# Mutating a nanobody against a Sphingobacterium Fur family regulator

An isoleucine in a loop near the end of the target chain offered a hydrophobic foothold, which the starting nanobody touched with both CDR2 and CDR3. The target was a Fur family transcriptional regulator from Sphingobacterium.

Target sequence: MEHMRIALQEDIHRLLQDYCIEQQLQYSRKRHIILDQILLQKDWIDAVDLWISMKRTVSVSCIYQTLRLFVSAGIVEKKMKEDRTKLFRIAIKPD

Starting nanobody: QVQLQESGGGLVQAGGSLRLSCAASGNLNSLAAVGWYRQAPGKEREFVAAIFRGGPTLYADSVKGRFTISRDNAKNTVYLQMNSLKPEDTAVYYCASLSGDYWGQGTQVTVSS

Computed backbone of the complex, before any changes:
């Protein structure tokens, strides 16, 4: 299972790199790091909590822009809580 | 709410081809990613292929180069083209959202030698 998860992560990075090329966008180091962090989450997370989990090493604005890109690619899902907070998770559920 | 229905399964000789279809009763594009899983008797369900809303595709190593997933948004349908079929591909194939929220009922694929 751990081996399959590592291979899947590399495939998702390659998918996003290809998507960014197609959209004439950069798959920056910051976007790479944001994907790595969201892949570690076990459940839905909001952008502020993701930012805190990354020890605030990238701006909240960069996280929102990157999450929007991931949603358009279909790699990340978005939903809204009752208090209108946006939540995000990786779209692939291995089991 | 989206309902998924598979079709196109059947019996085929090794080396042959089949195309599976997954028709959605709701808006297919509302799903972030749709794909195919398969389950052989006595084995765990395994990932086969996926297509993401943005267009990227992903394949299990065991099917790369032989299977192709595609989407026709006008027909609200996802396809799995299976070429160079092997007896090891024998399974019930399920169309599903990759979130796990929506599953079809499955279609049997049997590859004989």
């Amino acid at each position: 299972m751990e081996h399959m998860r590592i291979a899947l992560q590399e495939d998702i990075h390659r998918l996003l790199q290809d998507y960014c090329i197609e959209q004439q966008l950069q798959y920056s180091r910051k976007r790479h790091i944001i994907l790595d962090q969201i892949l570690l989450q076990k459940d839905w997370i909001d952008a502020v909590d993701l930012w805190i989990s990354m020890k605030r090493t990238v701006s909240v604005s960069c996280i929102y822009q990157t999450l929007r890109l991931f949603v358009s690619a279909g790699i990340v899902e978005k939903k809204m809580k009752e208090d209108r907070t946006k939540l995000f998770r990786i779209a692939i559920k291995p089991d | 709410q989206v309902q998924l229905q598979e079709s196109g399964g059947g019996l085929v000789q090794a080396g042959g081809s089949l195309r599976l279809s997954c028709a959605a009763s709701g808006n297919l594009n509302s799903l972030a990613a749709v794909g195919w899983y398969r389950q052989a008797p006595g084995k765990e369900r395994e990932f086969v292929a996926a297509i993401f809303r943005g267009g990227p595709t992903l394949y299990a190593d065991s099917v790369k180069g032989r299977f192709t997933i595609s989407r026709d948004n006008a027909k609200n349908t996802v396809y799995l083209q299976m070429n160079s079929l092997k007896p090891e591909d024998t399974a019930v194939y399920y169309c599903a959202s990759l979130s796990g929220d929506y599953w079809g009922q499955g279609t049997q694929v049997t590859v004989s030698s």

In the starting model, that residue, Ile92, lay against the binder's Phe52 and Leu98. Every structure and binding outcome here came from computation rather than experiment. Each trial mutated the best design so far, called the template, and was judged against it.

## Trial 1: T57L/S99F/D101W

The predicted effect of T57L/S99F/D101W on binding was a reduction. In the template, Thr57 grazed target Leu15, Ser99 shared a backbone hydrogen bond with target Ala91, and Asp101 formed a salt bridge with target Arg89. The variant could not be placed reliably, and no single mutation could be blamed.

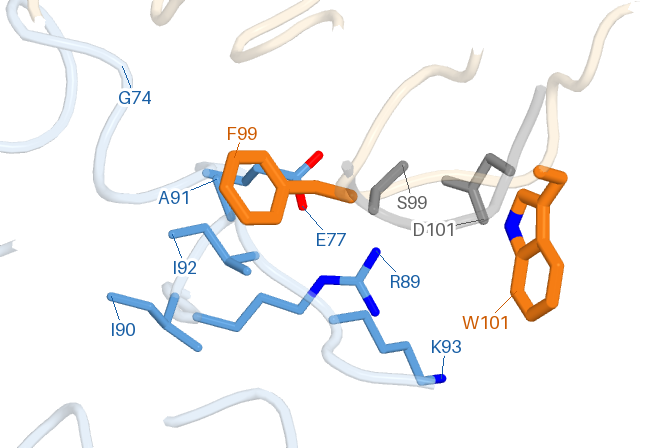
S99F/D101W near target Arg89 and Ala91, with old side chains gray, new ones orange and target residues blue. Throughout, dashed lines are the polar contacts of just the one model drawn; the text follows the consensus of the predictions, so the two can differ.

## Trial 2: D101I

D101I, placed in the template, shifted computed binding unfavorably. Isoleucine cannot replace the CDR3 aspartate's charge pairing with target Arg89. That loss may have mattered here, although no dependable pose emerged to confirm it.

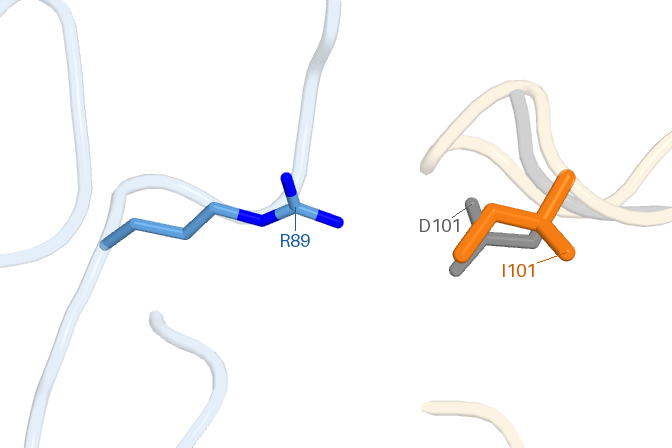
D101I beside target Arg89.

## Trial 3: G54K

With G54K, the modelled complex seemed more loosely bound. Gly54 in CDR2 had made a backbone hydrogen bond with target Ala73. Lysine may have disturbed this close approach without compensation, but its placement was uncertain.

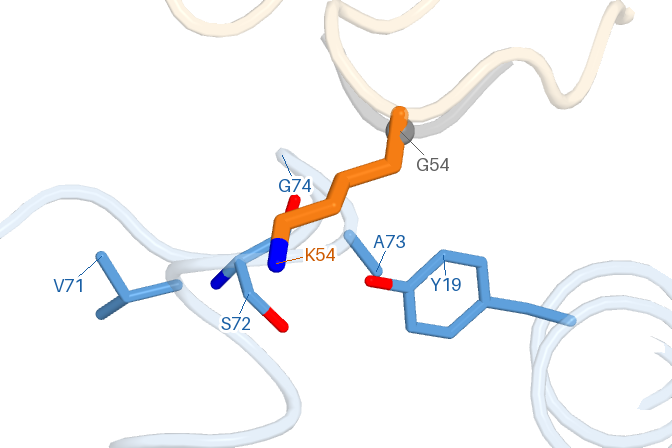
G54K near target Tyr19 and Ala73.

## Trial 4: S99Y

Were S99Y adopted, the target was predicted to be held more weakly. The backbone of Ser99 in CDR3 had bonded to target Ala91, and an aromatic ring may have been hard to accommodate there. The variant gave no trustworthy pose.

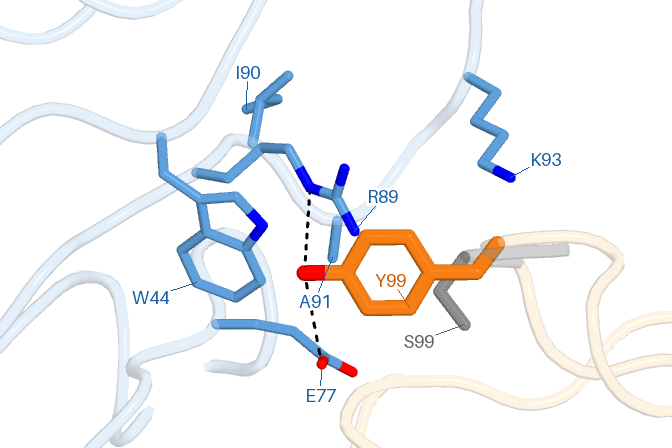
S99Y among target Trp44, Glu77, Arg89 and Ala91.

## Trial 5: F52S/G54D/T57A

The computed effect of F52S/G54D/T57A was weaker binding. Phe52 had nestled against target Leu15, Ile75 and Ile92, a hydrophobic patch that serine would cover poorly. However, Gly54 by target Ala73 and Thr57 by target Leu15 changed too, and the new arrangement was unresolved.

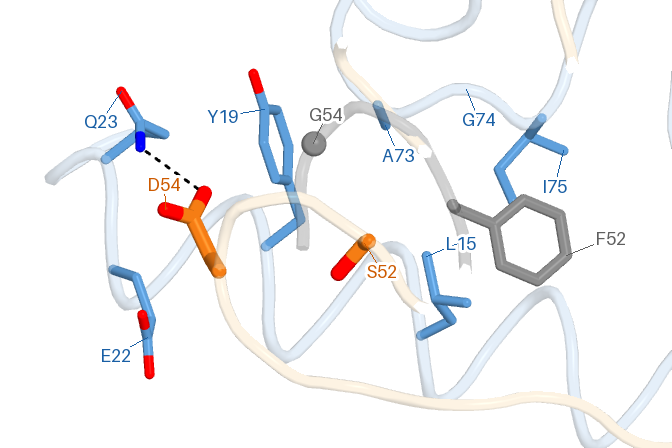
F52S/G54D near target Leu15, Glu22, Ala73 and Ile75.

## Trial 6: F52Y/T57F/L98E

Introducing F52Y/T57F/L98E moved predicted binding in an unfavorable direction. The mutations added polarity at binder positions 52 and 98, which had both touched target Ile92, and bulk at position 57. Without a credible pose, their contributions remained unclear.

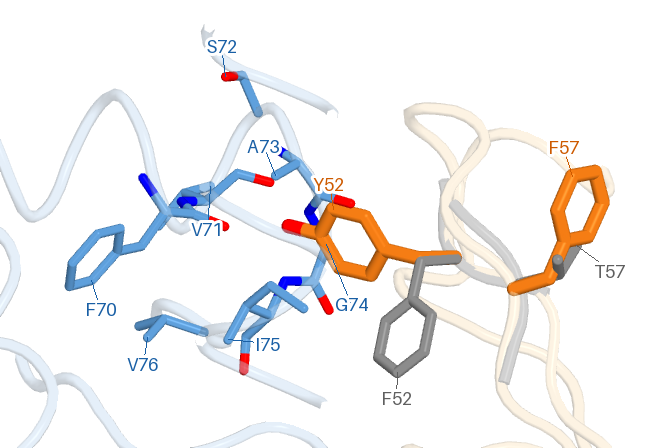
F52Y/T57F near target Ala73, Gly74 and Ile75.

## Trial 7: A33L/F52G/D101N

With A33L/F52G/D101N, the complex was computed to be looser. Binder Phe52 lost its ring, Asp101 lost the charge facing target Arg89, and Ala33, which had skimmed target Gly74, grew larger. Any of these could have contributed, and the variant's position was uncertain.

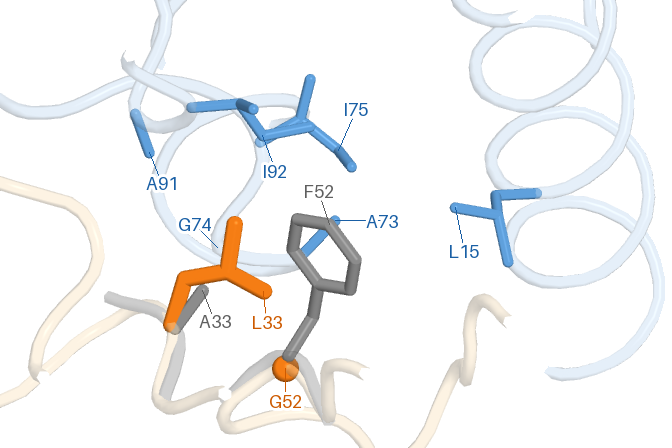
A33L/F52G near target Leu15, Gly74, Ile75 and Ile92.

## Trial 8: L98S

Adopting L98S was expected to hold the target more tightly. Leu98 had rested on target Ile92 and made a backbone hydrogen bond with target Lys93, whereas Ser98 hydrogen-bonded to target Glu77.

Elsewhere, binder Ala33 and Phe47 gained contact with target Ile92, and Ala32 with target Glu77, while Phe52 lost target Leu15. The small polar side chain apparently let the interface settle differently. This variant became the template.

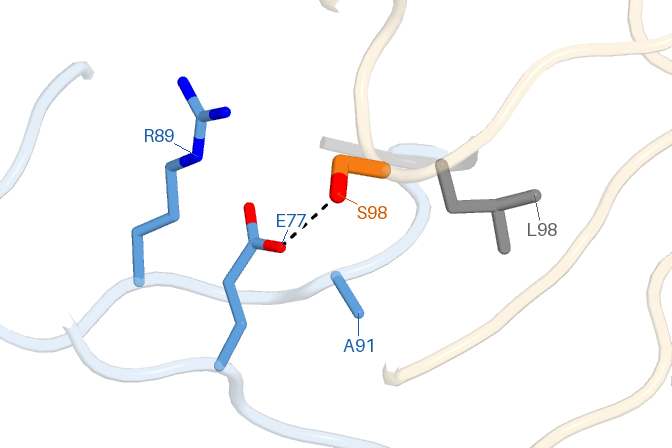
L98S beside target Glu77, Arg89 and Ala91.

## Trial 9: A33M/F52W/T57F

The predicted effect of A33M/F52W/T57F was a large reduction in binding. Binder Ala33 and Phe52 both lay against target Ile92, while Thr57 only brushed target Leu15. Enlarging all three may have crowded the patch, though no reliable pose showed this.

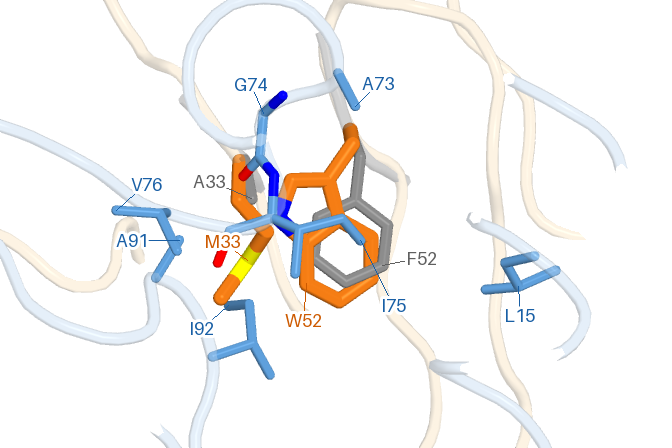
A33M/F52W near target Leu15, Ile75 and Ile92.

## Trial 10: L58K

L58K, placed in the template, shifted computed binding sharply for the worse. Leu58 in CDR2 had leaned on the target's helical residues Leu8, Asp11, Ile12 and Leu15. Lysine could not be located with confidence, but its charge probably suited this largely hydrophobic surface poorly, despite the aspartate.

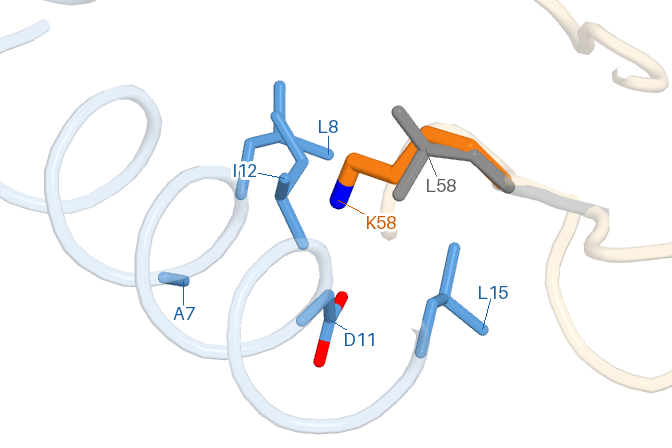
L58K against target Leu8, Asp11, Ile12 and Leu15.

## Trial 11: G100Y

With G100Y, the modelled complex seemed more tightly bound. Neither glycine nor tyrosine at this CDR3 position touched the target consistently, and binder Asp101 lost its salt bridge to target Arg89, so that bridge appeared dispensable here. The contacts did not explain the gain. G100Y joined L98S in the template.

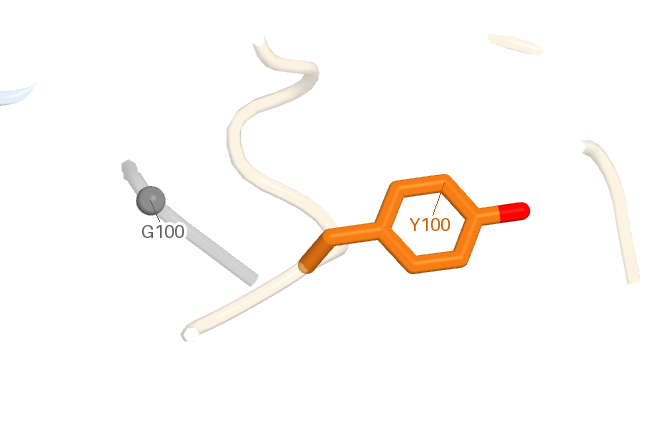
G100Y, with no target residue close enough to be drawn.

## Trial 12: P56S/S98D/S99V

Were P56S/S98D/S99V adopted, the target was predicted to be held far more weakly. Pro56 had contacted target Leu15 and Tyr19, Ser98 had hydrogen-bonded to target Glu77 and the Ala91 backbone, and Ser99 had made only glancing contact. Aspartate might have repelled that glutamate, but the pose was unresolved and the mutations were not separated.

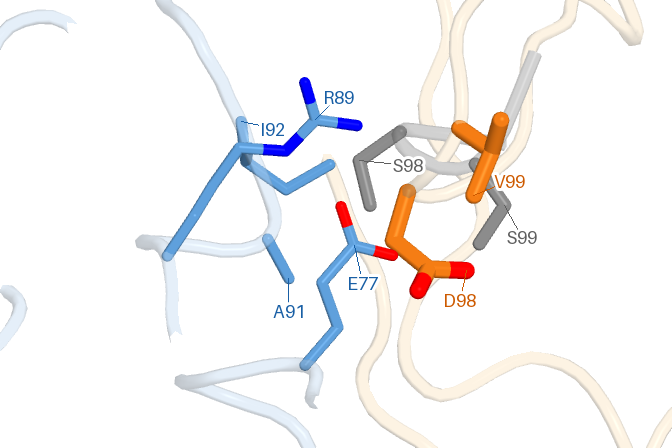
S98D/S99V near target Glu77, Arg89 and Ala91.

## Trial 13: L58I

The computed effect of L58I was a steep fall in binding. Ile58 kept contact with target Leu8 and Asp11 but lost Leu15, and binder Pro56 came away from target Tyr19. Branching nearer the backbone may have spoiled the fit in this particular template.

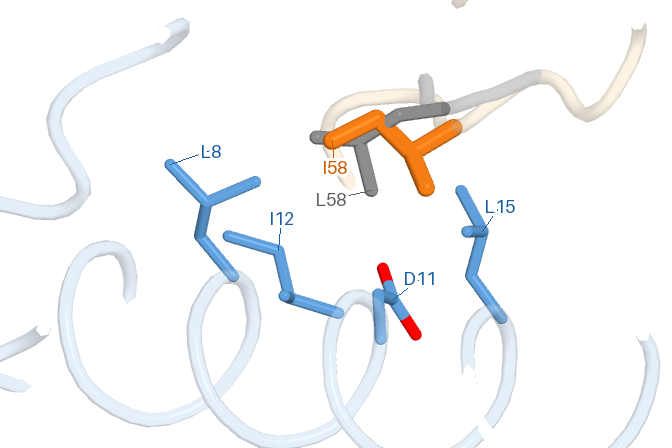
L58I against target Leu8, Asp11 and Leu15.

## Trial 14: G54R

G54R, placed in the template, left predicted binding about where it was. Arg54 traded glycine's backbone hydrogen bond for packing against target Tyr19 and Ala73 and a salt bridge with target Glu22. Binder Asp101 also regained target Arg89.

Meanwhile, Ala32 lost target Glu77, Pro56 lost target Tyr19, and Arg53 lost its hydrogen bond to the backbone of target Val71. Gains and losses seemingly cancelled, and the template was kept.

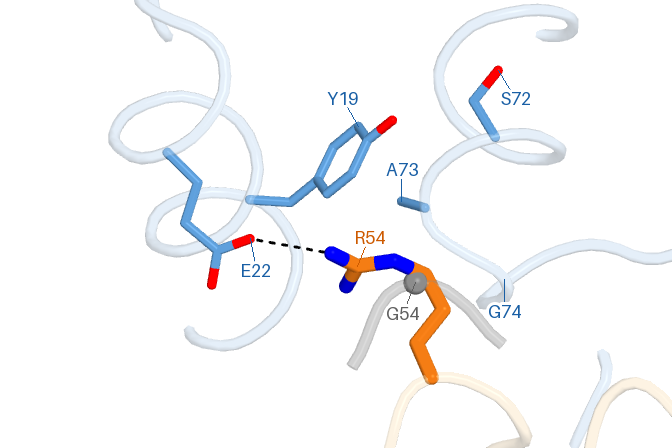
G54R beside target Tyr19, Glu22 and Ala73.

## Trial 15: G54R/S99A/Y102K

With G54R/S99A/Y102K, the modelled complex seemed far more tightly bound. Arg54 again engaged target Tyr19, Glu22 and Ala73. Ala99 only brushed target Trp44 and Glu77, and binder position 102 had no consistent contact before or after.

The pose shifted, however. The backbone of Ala32 hydrogen-bonded to target Glu77, Ala33 moved from target Ile92 to Ala91, and framework Tyr37 met target Lys93, while Ala32 and Phe52 left target Gly74. Since G54R alone had been neutral, the gain apparently required S99A, Y102K or both, perhaps acting with the arginine. All three entered the template.

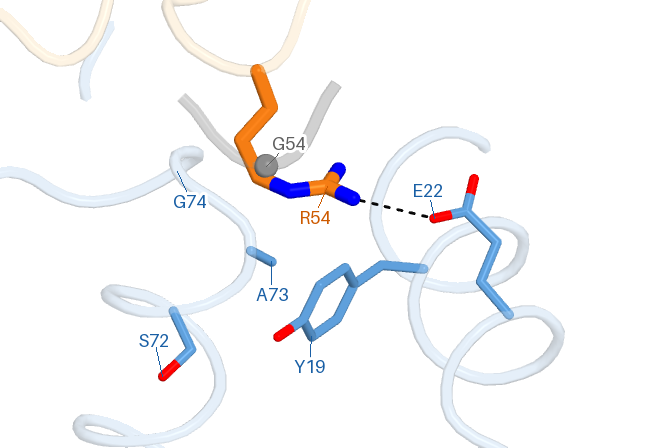
G54R near target Tyr19, Glu22, Ala73 and Gly74.

## Trial 16: L58V

Were L58V adopted, the target was expected to be held about equally tightly. Val58 retained target Leu8 and Asp11 and lost Leu15, as isoleucine had. That loss alone therefore could not explain the earlier penalty; perhaps valine's smaller size or the shifted pose was more forgiving. The template kept leucine.

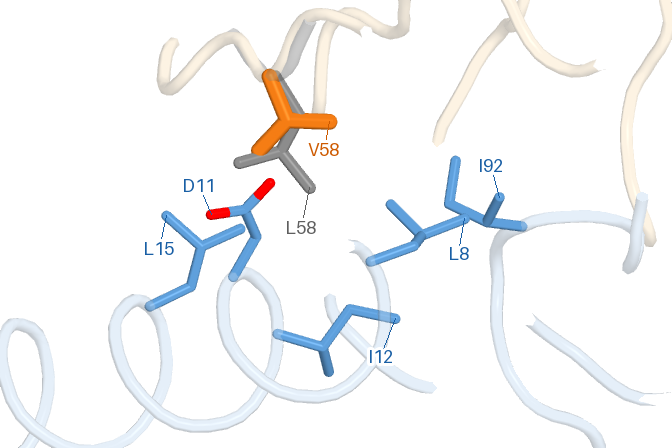
L58V against target Leu8, Asp11 and Leu15.

## Trial 17: Y59L

The predicted effect of Y59L on binding was roughly neutral. Tyr59 in CDR2 had no persistent target contact, and leucine merely grazed target Asp11, suggesting a peripheral position. The mutation was not carried forward.

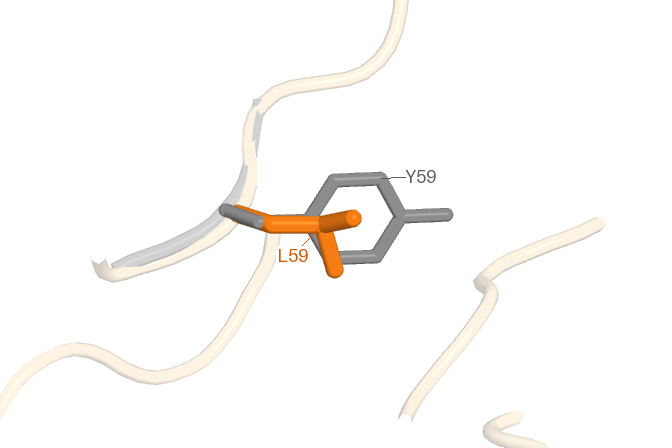
Y59L, with no target residue near enough to be shown.

## What the target wanted from a binder

The best design came from trial 15 and carried G54R/L98S/S99A/G100Y/Y102K. It had a confidently modelled interface and was predicted to bind far better than the starting nanobody.

Final sequence: QVQLQESGGGLVQAGGSLRLSCAASGNLNSLAAVGWYRQAPGKEREFVAAIFRRGPTLYADSVKGRFTISRDNAKNTVYLQMNSLKPEDTAVYYCASSAYDKWGQGTQVTVSS

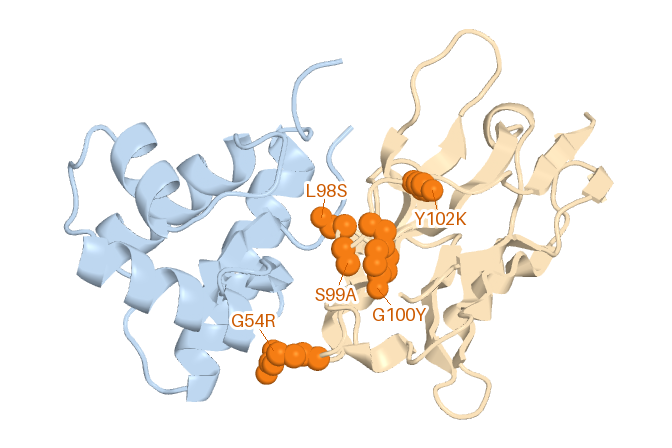
The final complex, with the target pale blue, the binder pale orange and side chains that differ from the start as orange spheres.

The predictions favored a hydrophobic center: binder Phe52 against target Leu15, Ile75 and Ile92, supported by Phe47, Ala50 and Pro56, with Leu58 along target Leu8, Asp11 and Leu15. Valine was tolerated at position 58 in the final template.

Around that center, they favored a small polar residue at binder position 98, whose serine ended up hydrogen-bonded to target Arg89 and Ile90. Small side chains at 33 and 99, an arginine at 54 reaching target Glu22, and an aspartate at 101 facing target Arg89 accompanied the best result, as did framework Tyr37 and Trp103 against target Lys93. Tyrosine at binder position 100 helped for unclear reasons, and Lys102 was never tested alone.

The predictions disfavored lysine at binder positions 54 and 58, isoleucine at 58 and 101, and tyrosine at 99, each in the template where it was tried. Replacing Phe52 or putting an acid at 98 also looked risky, although those mutations appeared only in combinations.